# Recognition of a transcobalamin-like domain by a minibinder

The starting design was a 71-residue minibinder whose helices and strands lay against a transcobalamin-like C-terminal domain-containing protein from Aspidochirotida. The target sequence may represent one domain of that protein. Every structure and binding effect described here was computed, and none was measured.

Target sequence: MATEDAVVLFTLEVVDLVHGGAPVTYNDVAVKGENLYHAMCQLEAKPGSNFTFQSLLTSYGHYITVINGLSKDDANDNYWTIRIGNLDHWAPVGVDEFYPKQGDKYIFAFTHIKGEHANTVKM

Starting binder sequence: MSKEELRELLREHARVERVEVAGKKKYAVEVPGQNFVVPSFAQVIEILFEVNGLEISPEEIESYLEEDYLE

Folding the sequences together gives this model.
Amino acid sequence: MATEDAVVLFTLEVVDLVHGGAPVTYNDVAVKGENLYHAMCQLEAKPGSNFTFQSLLTSYGHYITVINGLSKDDANDNYWTIRIGNLDHWAPVGVDEFYPKQGDKYIFAFTHIKGEHANTVKM
Amino acid sequence: MSKEELRELLREHARVERVEVAGKKKYAVEVPGQNFVVPSFAQVIEILFEVNGLEISPEEIESYLEEDYLE
Repeated sequence: MATEDAVVLFTLEVVDLVHGGAPVTYNDVAVKGENLYHAMCQLEAKPGSNFTFQSLLTSYGHYITVINGLSKDDANDNYWTIRIGNLDHWAPVGVDEFYPKQGDKYIFAFTHIKGEHANTVKM
Repeated sequence: MSKEELRELLREHARVERVEVAGKKKYAVEVPGQNFVVPSFAQVIEILFEVNGLEISPEEIESYLEEDYLE
């Protein structure tokens, strides 16, 4: 017997840690049985939300490049990051493999990321 | 691209870690700020090329050997 998916309501926060300013909060973002990318598409389509984003479609999911008109900046190493609950907890997967949970908060944080070598790449 | 060019791209624009998911070896790759889990090293290179706007050649990508790039 198939189990129907429940609607999940979560909080999405968007914050610019590079330039500052107040976070923008989207309460009660709804998704039914779908990933975070789908939830973002639905939020963007919702009249009056003022949420916008752009992404690059890769073979393994979407890479988020722009949120609310603020684009990643390779020259200054400023990028969108995904956090769970607070700024110290980084999402381990991208938006296509990320399934929101009821009552959670997720944060897109525009962040200056300097290359730090905790990396297996050979010199 | 050359081996040296790919190493530089990996160092500058990726963070790669070997992980185990459900008993299978996979790769966690961060292309700045965002993470993906892919099943092979070729797929690490593929996503890196896609995010950086580089042309995808499956034959070329399969030619890059993990042991030349990862410790």

The binder's third strand ran through the middle of the interface, with Q34, N35 and F36 meeting target residues 60–64, W80, I82 and the loop from A91 to G94. On one side, the binder's second helix covered the target loop bearing T58, S59 and Y60. On the other, its first helix, first strand and C-terminal loop gathered around the target's tail, N119 to M123.

## 1. V38W, I47W and L70Q

Binder residues V38, in the third strand, and I47, in the second helix, both rested against target Y60, while L70 in the C-terminal loop met target V121. Replacing them with two tryptophans and a glutamine was predicted to impair binding severely, and the starting design remained the running best.

No reliable bound arrangement emerged. Two indole rings may have crowded Y60, and glutamine may have suited the nonpolar V121 poorly, but these effects could not be separated.

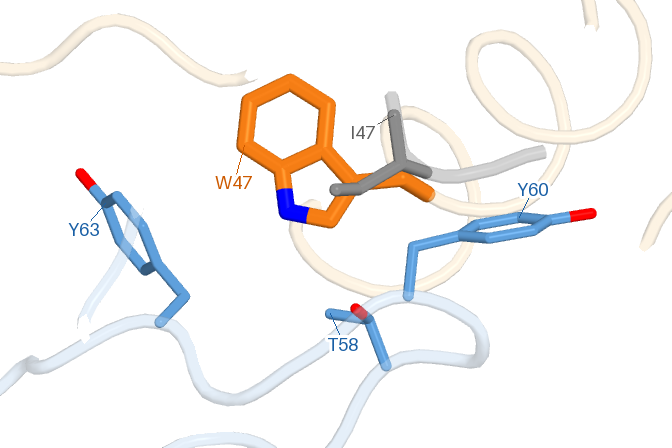
I47W is superimposed on the starting pose near target T58, Y60 and Y63, with the old side chain gray, the new one orange and target residues blue. These views use one predicted model apiece and draw its polar contacts as dashes; the text follows the consensus of the predictions, so the two can differ.

## 2. R11L, F36Y and L70Q

In the binder's first helix, R11 lay against target V121 and M123 and hydrogen-bonded to the backbone of K122 and M123. Binder F36 lined target residues Y60 to Y63, and L70 touched V121. The variant was a far poorer predicted binder and was discarded.

Its position on the target was uncertain. Leucine cannot make arginine's side-chain hydrogen bonds, and tyrosine brings a hydroxyl that needs room and a partner. L70Q, shared with the previous variant, was also a possible cause.

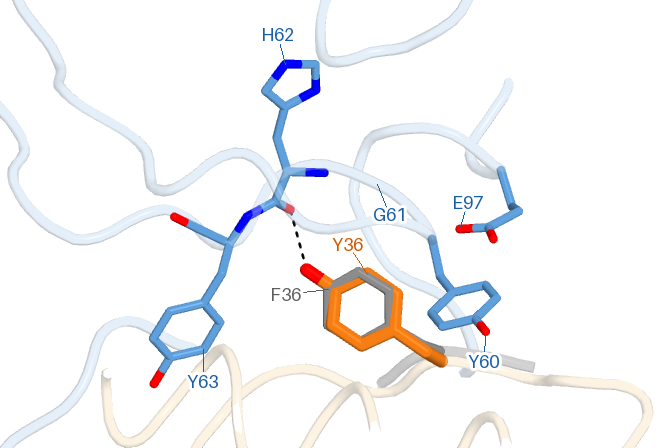
F36Y is shown with target Y60, G61, H62, Y63 and E97.

## 3. R7Y, A14L and V38F

Binder R7, in the first helix, only grazed target residues 121–123. A14, in the first strand, hydrogen-bonded through its backbone to target N119, and V38 met Y60. The calculation strongly disfavored the combination, so the starting design was kept.

The complex could not be modelled with confidence. Both variants that enlarged V38 to an aromatic residue had now fared badly, suggesting limited space beside Y60, although each carried other changes.

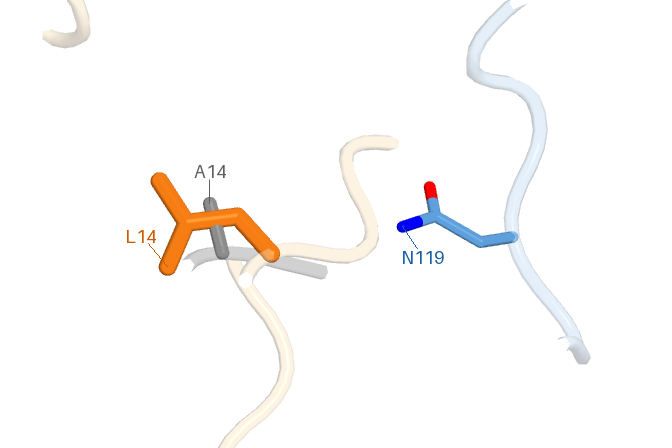
A14L is superimposed on the starting pose beside target N119.

## 4. R7K, V37M and L70F

Binder R7 brushed the target's tail, V37 in the third strand brushed target P92 and V93, and L70 leaned on V121. Predicted affinity decreased sharply with these changes, and none was retained.

Binder K7 found no consistent partner, while M37 and F70 made only marginal contact with target E97 and T120, respectively. Binder R11 and E67 also lost their hydrogen bonds to the tail. The loss probably reflected a general loosening there, perhaps because phenylalanine did not reproduce leucine's fit against V121.

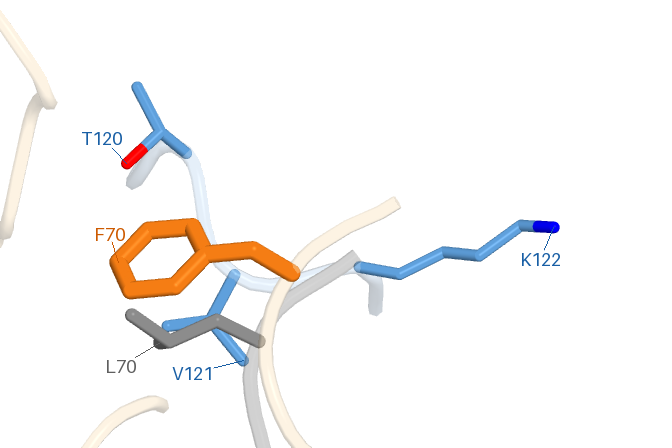
L70F is shown with target T120, V121 and K122.

## 5. E50A

Binder E50, in the second helix, sat against target T58 and S59 and hydrogen-bonded to both the side chain and backbone of S59. The alanine variant underperformed in silico and was set aside.

A50 made only glancing contact with target L56 and T58. Elsewhere, binder F36 lost contact with Y60, and R11 lost its bond to M123. A carboxylate can accept hydrogen bonds from a serine hydroxyl and a backbone amide, so removing it probably released an anchor on this loop.

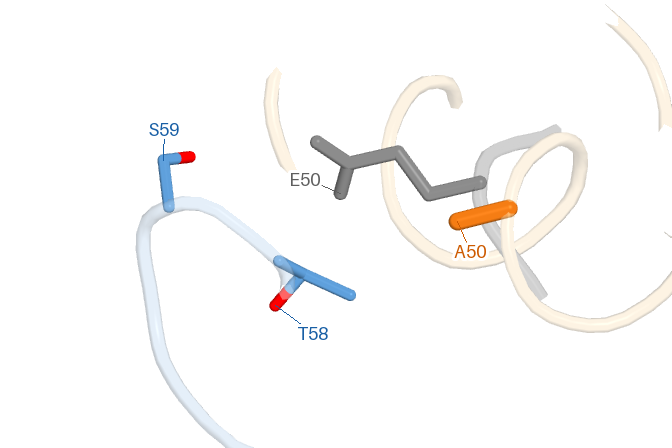
E50A is shown with target T58 and S59.

## 6. E30R, Q34D and N35E

Binder E30, in the second strand, lightly touched target W90. Q34 contacted target Y63, I64 and I82 and hydrogen-bonded to the backbone of I64 and W80. N35 bonded to the backbone of A91 and G94 and lay against P92. Together the changes gave a much poorer predicted binder, leaving the running best unchanged.

No dependable pose was found. Amide side chains both donate and accept hydrogen bonds, whereas carboxylates only accept them and are costly to bury. The central substitutions were therefore plausible, though unproven, causes.

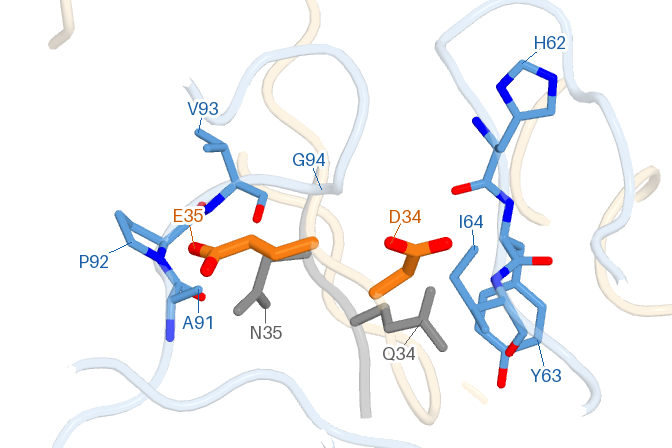
Q34D and N35E are superimposed on the starting pose among target residues H62 to I64 and A91 to G94.

## 7. V51L

Binder V51, in the second helix, rested on target Y63, and leucine lengthened it by one carbon. This change was predicted to impair binding greatly and was rejected.

L51 kept the Y63 contact and also reached target T58. However, binder R11 lost its bond to M123, and L70 parted from V121. The local contacts did not explain so large a loss, though the longer side chain may have shifted the binder enough to disturb the distant tail.

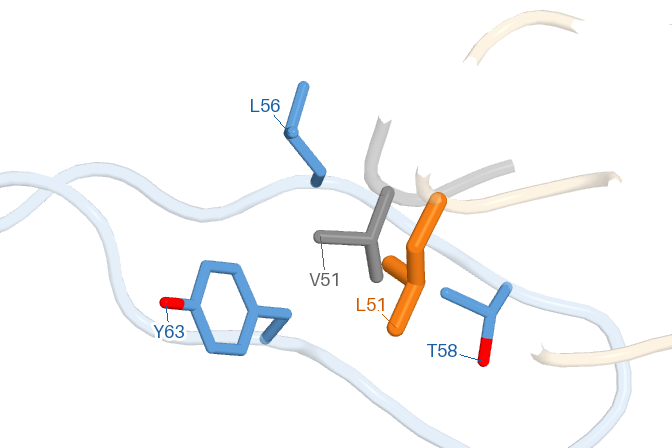
V51L is shown with target L56, T58 and Y63.

## 8. A28R

Binder A28, in the second strand, had no lasting contact with the target. With arginine in its place, predicted affinity increased, and the variant became the running best.

R28 hydrogen-bonded to the backbone of target P92. Its length apparently let it reach an available carbonyl oxygen, adding an interaction from a position that had none to lose.

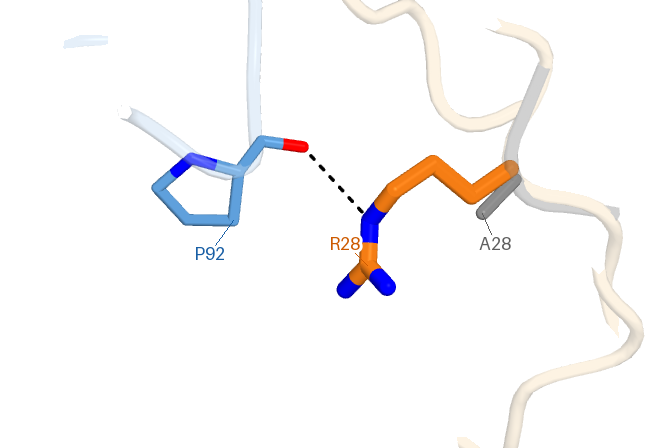
A28R is shown beside target P92.

## 9. E30R, Q43R and E50D

In the A28R design, binder E30 skimmed target W90 and I113, Q43 in the second helix lay against Y60, and E50 held S59. The variant fell far below the running best in the calculation and was not carried forward.

R43 hydrogen-bonded to target S59 and contacted S59 and Y60, but D50 merely brushed Y60. R30 now lay loosely by target T120 and V121, and binder V16 lost its bond to T120, suggesting a shifted pose. Like alanine, the shorter aspartate failed to preserve E50's bonds, which may account for part of the loss.

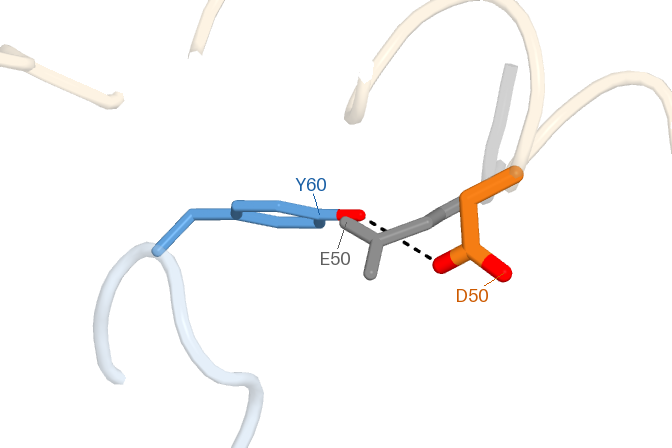
E50D is shown near target Y60, with the earlier binder superimposed on the new pose.

## 10. L10F, Q34S and F36S

Binder L10, in the first helix, touched target V121, while Q34 and F36 supplied much of the central contact around Y63. This set of changes was heavily disfavored by the calculation, and the A28R design stayed in place.

The variant had no well-defined binding mode. Serines would probably leave gaps where the glutamine and aromatic ring had been, although a contribution from L10F could not be excluded.

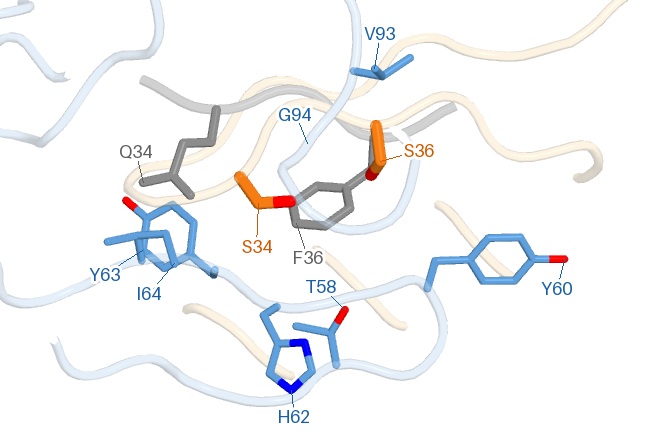
Q34S and F36S are superimposed on the earlier pose near target Y60, H62, Y63, I64, V93 and G94.

## 11. R11E, R28I and F36A

In the running best, binder R11 lay along target V121 and M123, R28 bonded to P92, and F36 covered residues 60–63. Predicted affinity dropped steeply, and the changes were abandoned.

No trustworthy pose was obtained. The variant lacked both the central ring and the recently gained hydrogen bond donor, and it reversed a charge beside the target's tail. Any of these might have contributed.

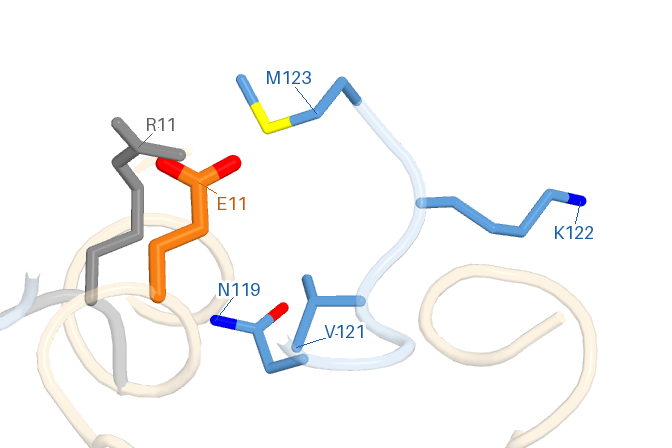
R11E is shown with target N119, V121, K122 and M123.

## 12. P32R

Binder P32, in the loop between the second and third strands, touched target Y79 and hydrogen-bonded through its backbone to Y63. The arginine variant outperformed the running best in silico and replaced it, carrying A28R along.

R32 preserved the backbone bond, lay against both tyrosines, hydrogen-bonded to Y79 and formed a salt bridge with target D74. Arginine probably suited this site because its long stem could rest on aromatic rings while its charged tip reached the acid. These gains evidently outweighed the lost contacts of binder V31 with Y63 and Q34 with I82.

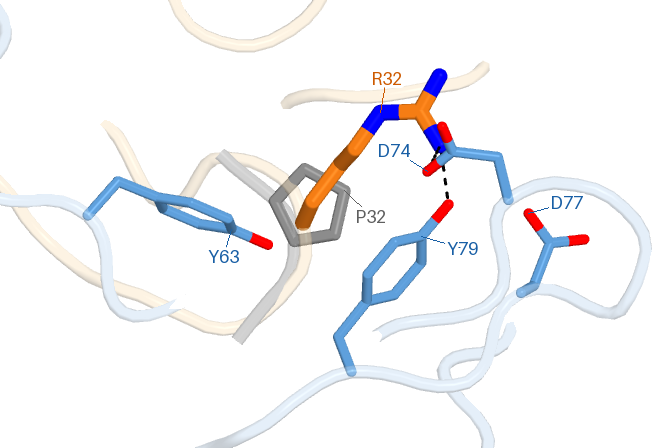
P32R is shown with target Y63, D74, D77 and Y79.

## 13. E71R

The binder's last residue, E71, shared a backbone hydrogen bond with target T120 and contacted T120 and K122. Reversing its charge left predicted affinity essentially unchanged, so glutamate was kept.

R71 retained the backbone pairing and added bonds to the backbone of target A118, N119 and V121, while binder V16 lost a bond to N119. The additions brought no net benefit, perhaps because exposed hydrogen bonds at a chain end largely replace bonds to water.

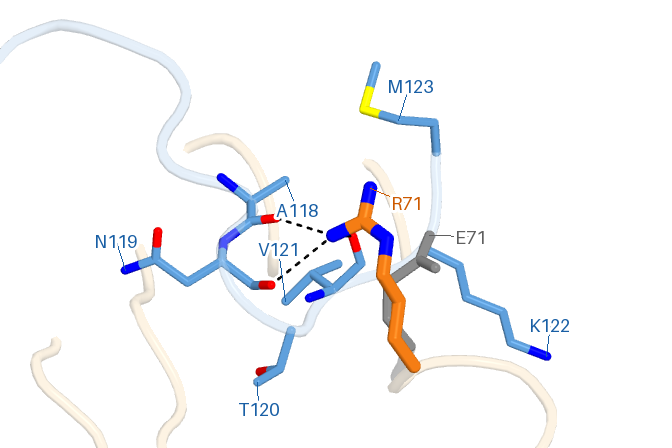
E71R is shown with target residues A118 to M123.

## 14. R11T, N35V and Q43W

Binder R11 gripped the target's tail, N35 bonded to A91 and G94 while touching P92 and V93, and Q43 met Y60. The resulting variant was a far poorer predicted binder and was dropped.

V35 kept the backbone pairing and nonpolar contacts but lost the bond to A91. W43 lay against target S59 and Y60, and binder E46 gained contact with S59. T11 only grazed target E116, while binder L10, A14 and R15 lost contacts with the tail region. Weakened attachment there, together with the missing amide, may explain the result.

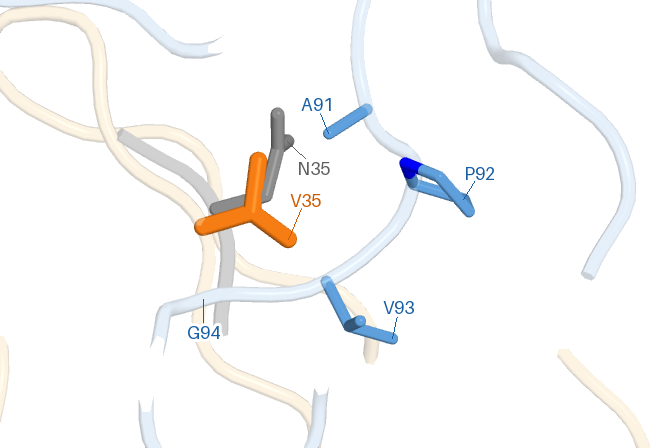
N35V is shown with target A91, P92, V93 and G94.

## 15. E30R, E46V and E71D

Binder E30 lightly touched target W90, E46 in the second helix hydrogen-bonded to S59, and E71 met T120 and K122. The calculation favored this variant, which became the running best with all three changes added to A28R and P32R.

R30 settled against W90, possibly through a cation–π interaction. V46 scarcely reached S59, and D71 kept only the backbone bond to T120. No change could be credited alone, but the outcome suggested that the earlier losses with E30R had depended on its accompanying changes.

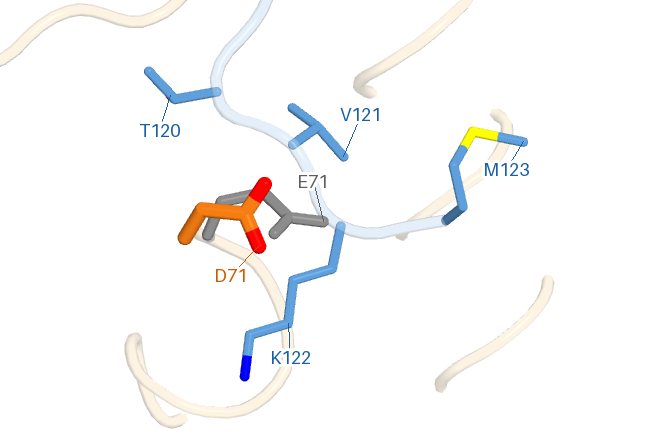
E71D is shown with target T120, V121, K122 and M123.

## 16. G33I

Binder G33, in the loop before the third strand, made light contact with target W80, T81, I82, W90 and I113. Isoleucine was predicted to impair binding drastically, and glycine was retained.

The variant could not be placed reliably. A branched side chain probably lacked room among these residues, or prevented a backbone turn that glycine allowed.

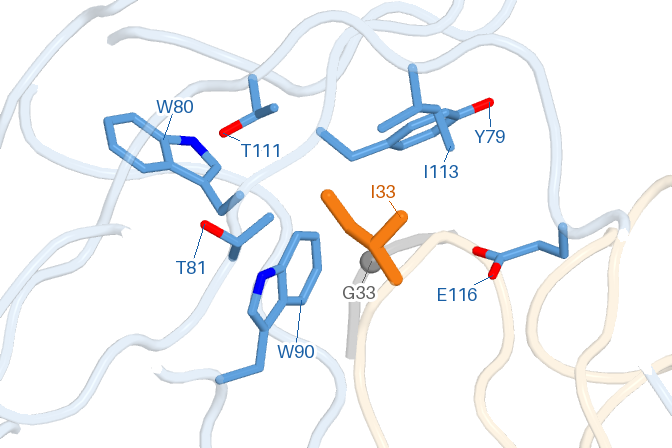
G33I is shown with target Y79, W80, T81, W90, T111, I113 and E116.

## What the predictions favored

The best design overall was variant 15, which carried A28R, E30R, P32R, E46V and E71D. It was a far better predicted binder than the start, with a confidently modelled interface.

Final binder sequence: MSKEELRELLREHARVERVEVAGKKKYRVRVRGQNFVVPSFAQVIVILFEVNGLEISPEEIESYLEEDYLD

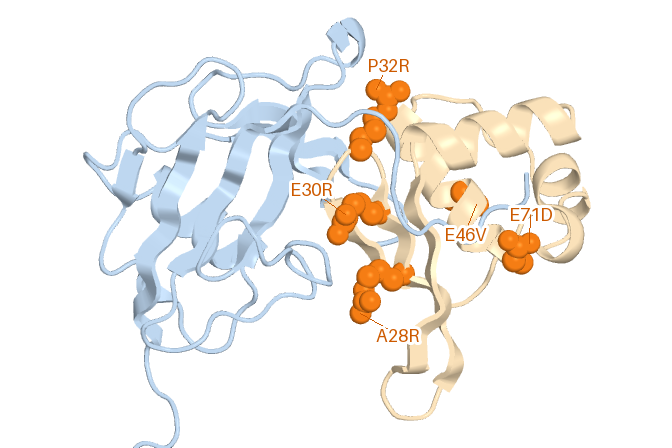
The whole final complex is shown with the target pale blue, the binder pale orange and side chains that differ from the start as orange spheres.

The predictions favored a conserved center: glycine at binder position 33, amides at 34 and 35 to bond with the target's backbone, and phenylalanine at 36 against target residues 60–63. Only G33 was tested alone among these. Beside them, the calculations preferred binder E50 to reach target S59 and compact V51 against Y63. At the target's tail, the preferred designs kept binder L10, R11 and L70 around V121, supported by backbone hydrogen bonds that tolerated either charge at position 71.

Predicted gains came with arginines around this center, at binder position 28 for target P92, at 32 for D74 and Y79, and less certainly at 30 for W90. The calculations argued against enlarging G33 or V51 and against shortening E50. With less certainty, they also disfavored bulky aromatics at 38 and 47, acids at 34 and 35, and the loss of R11 or the F36 ring.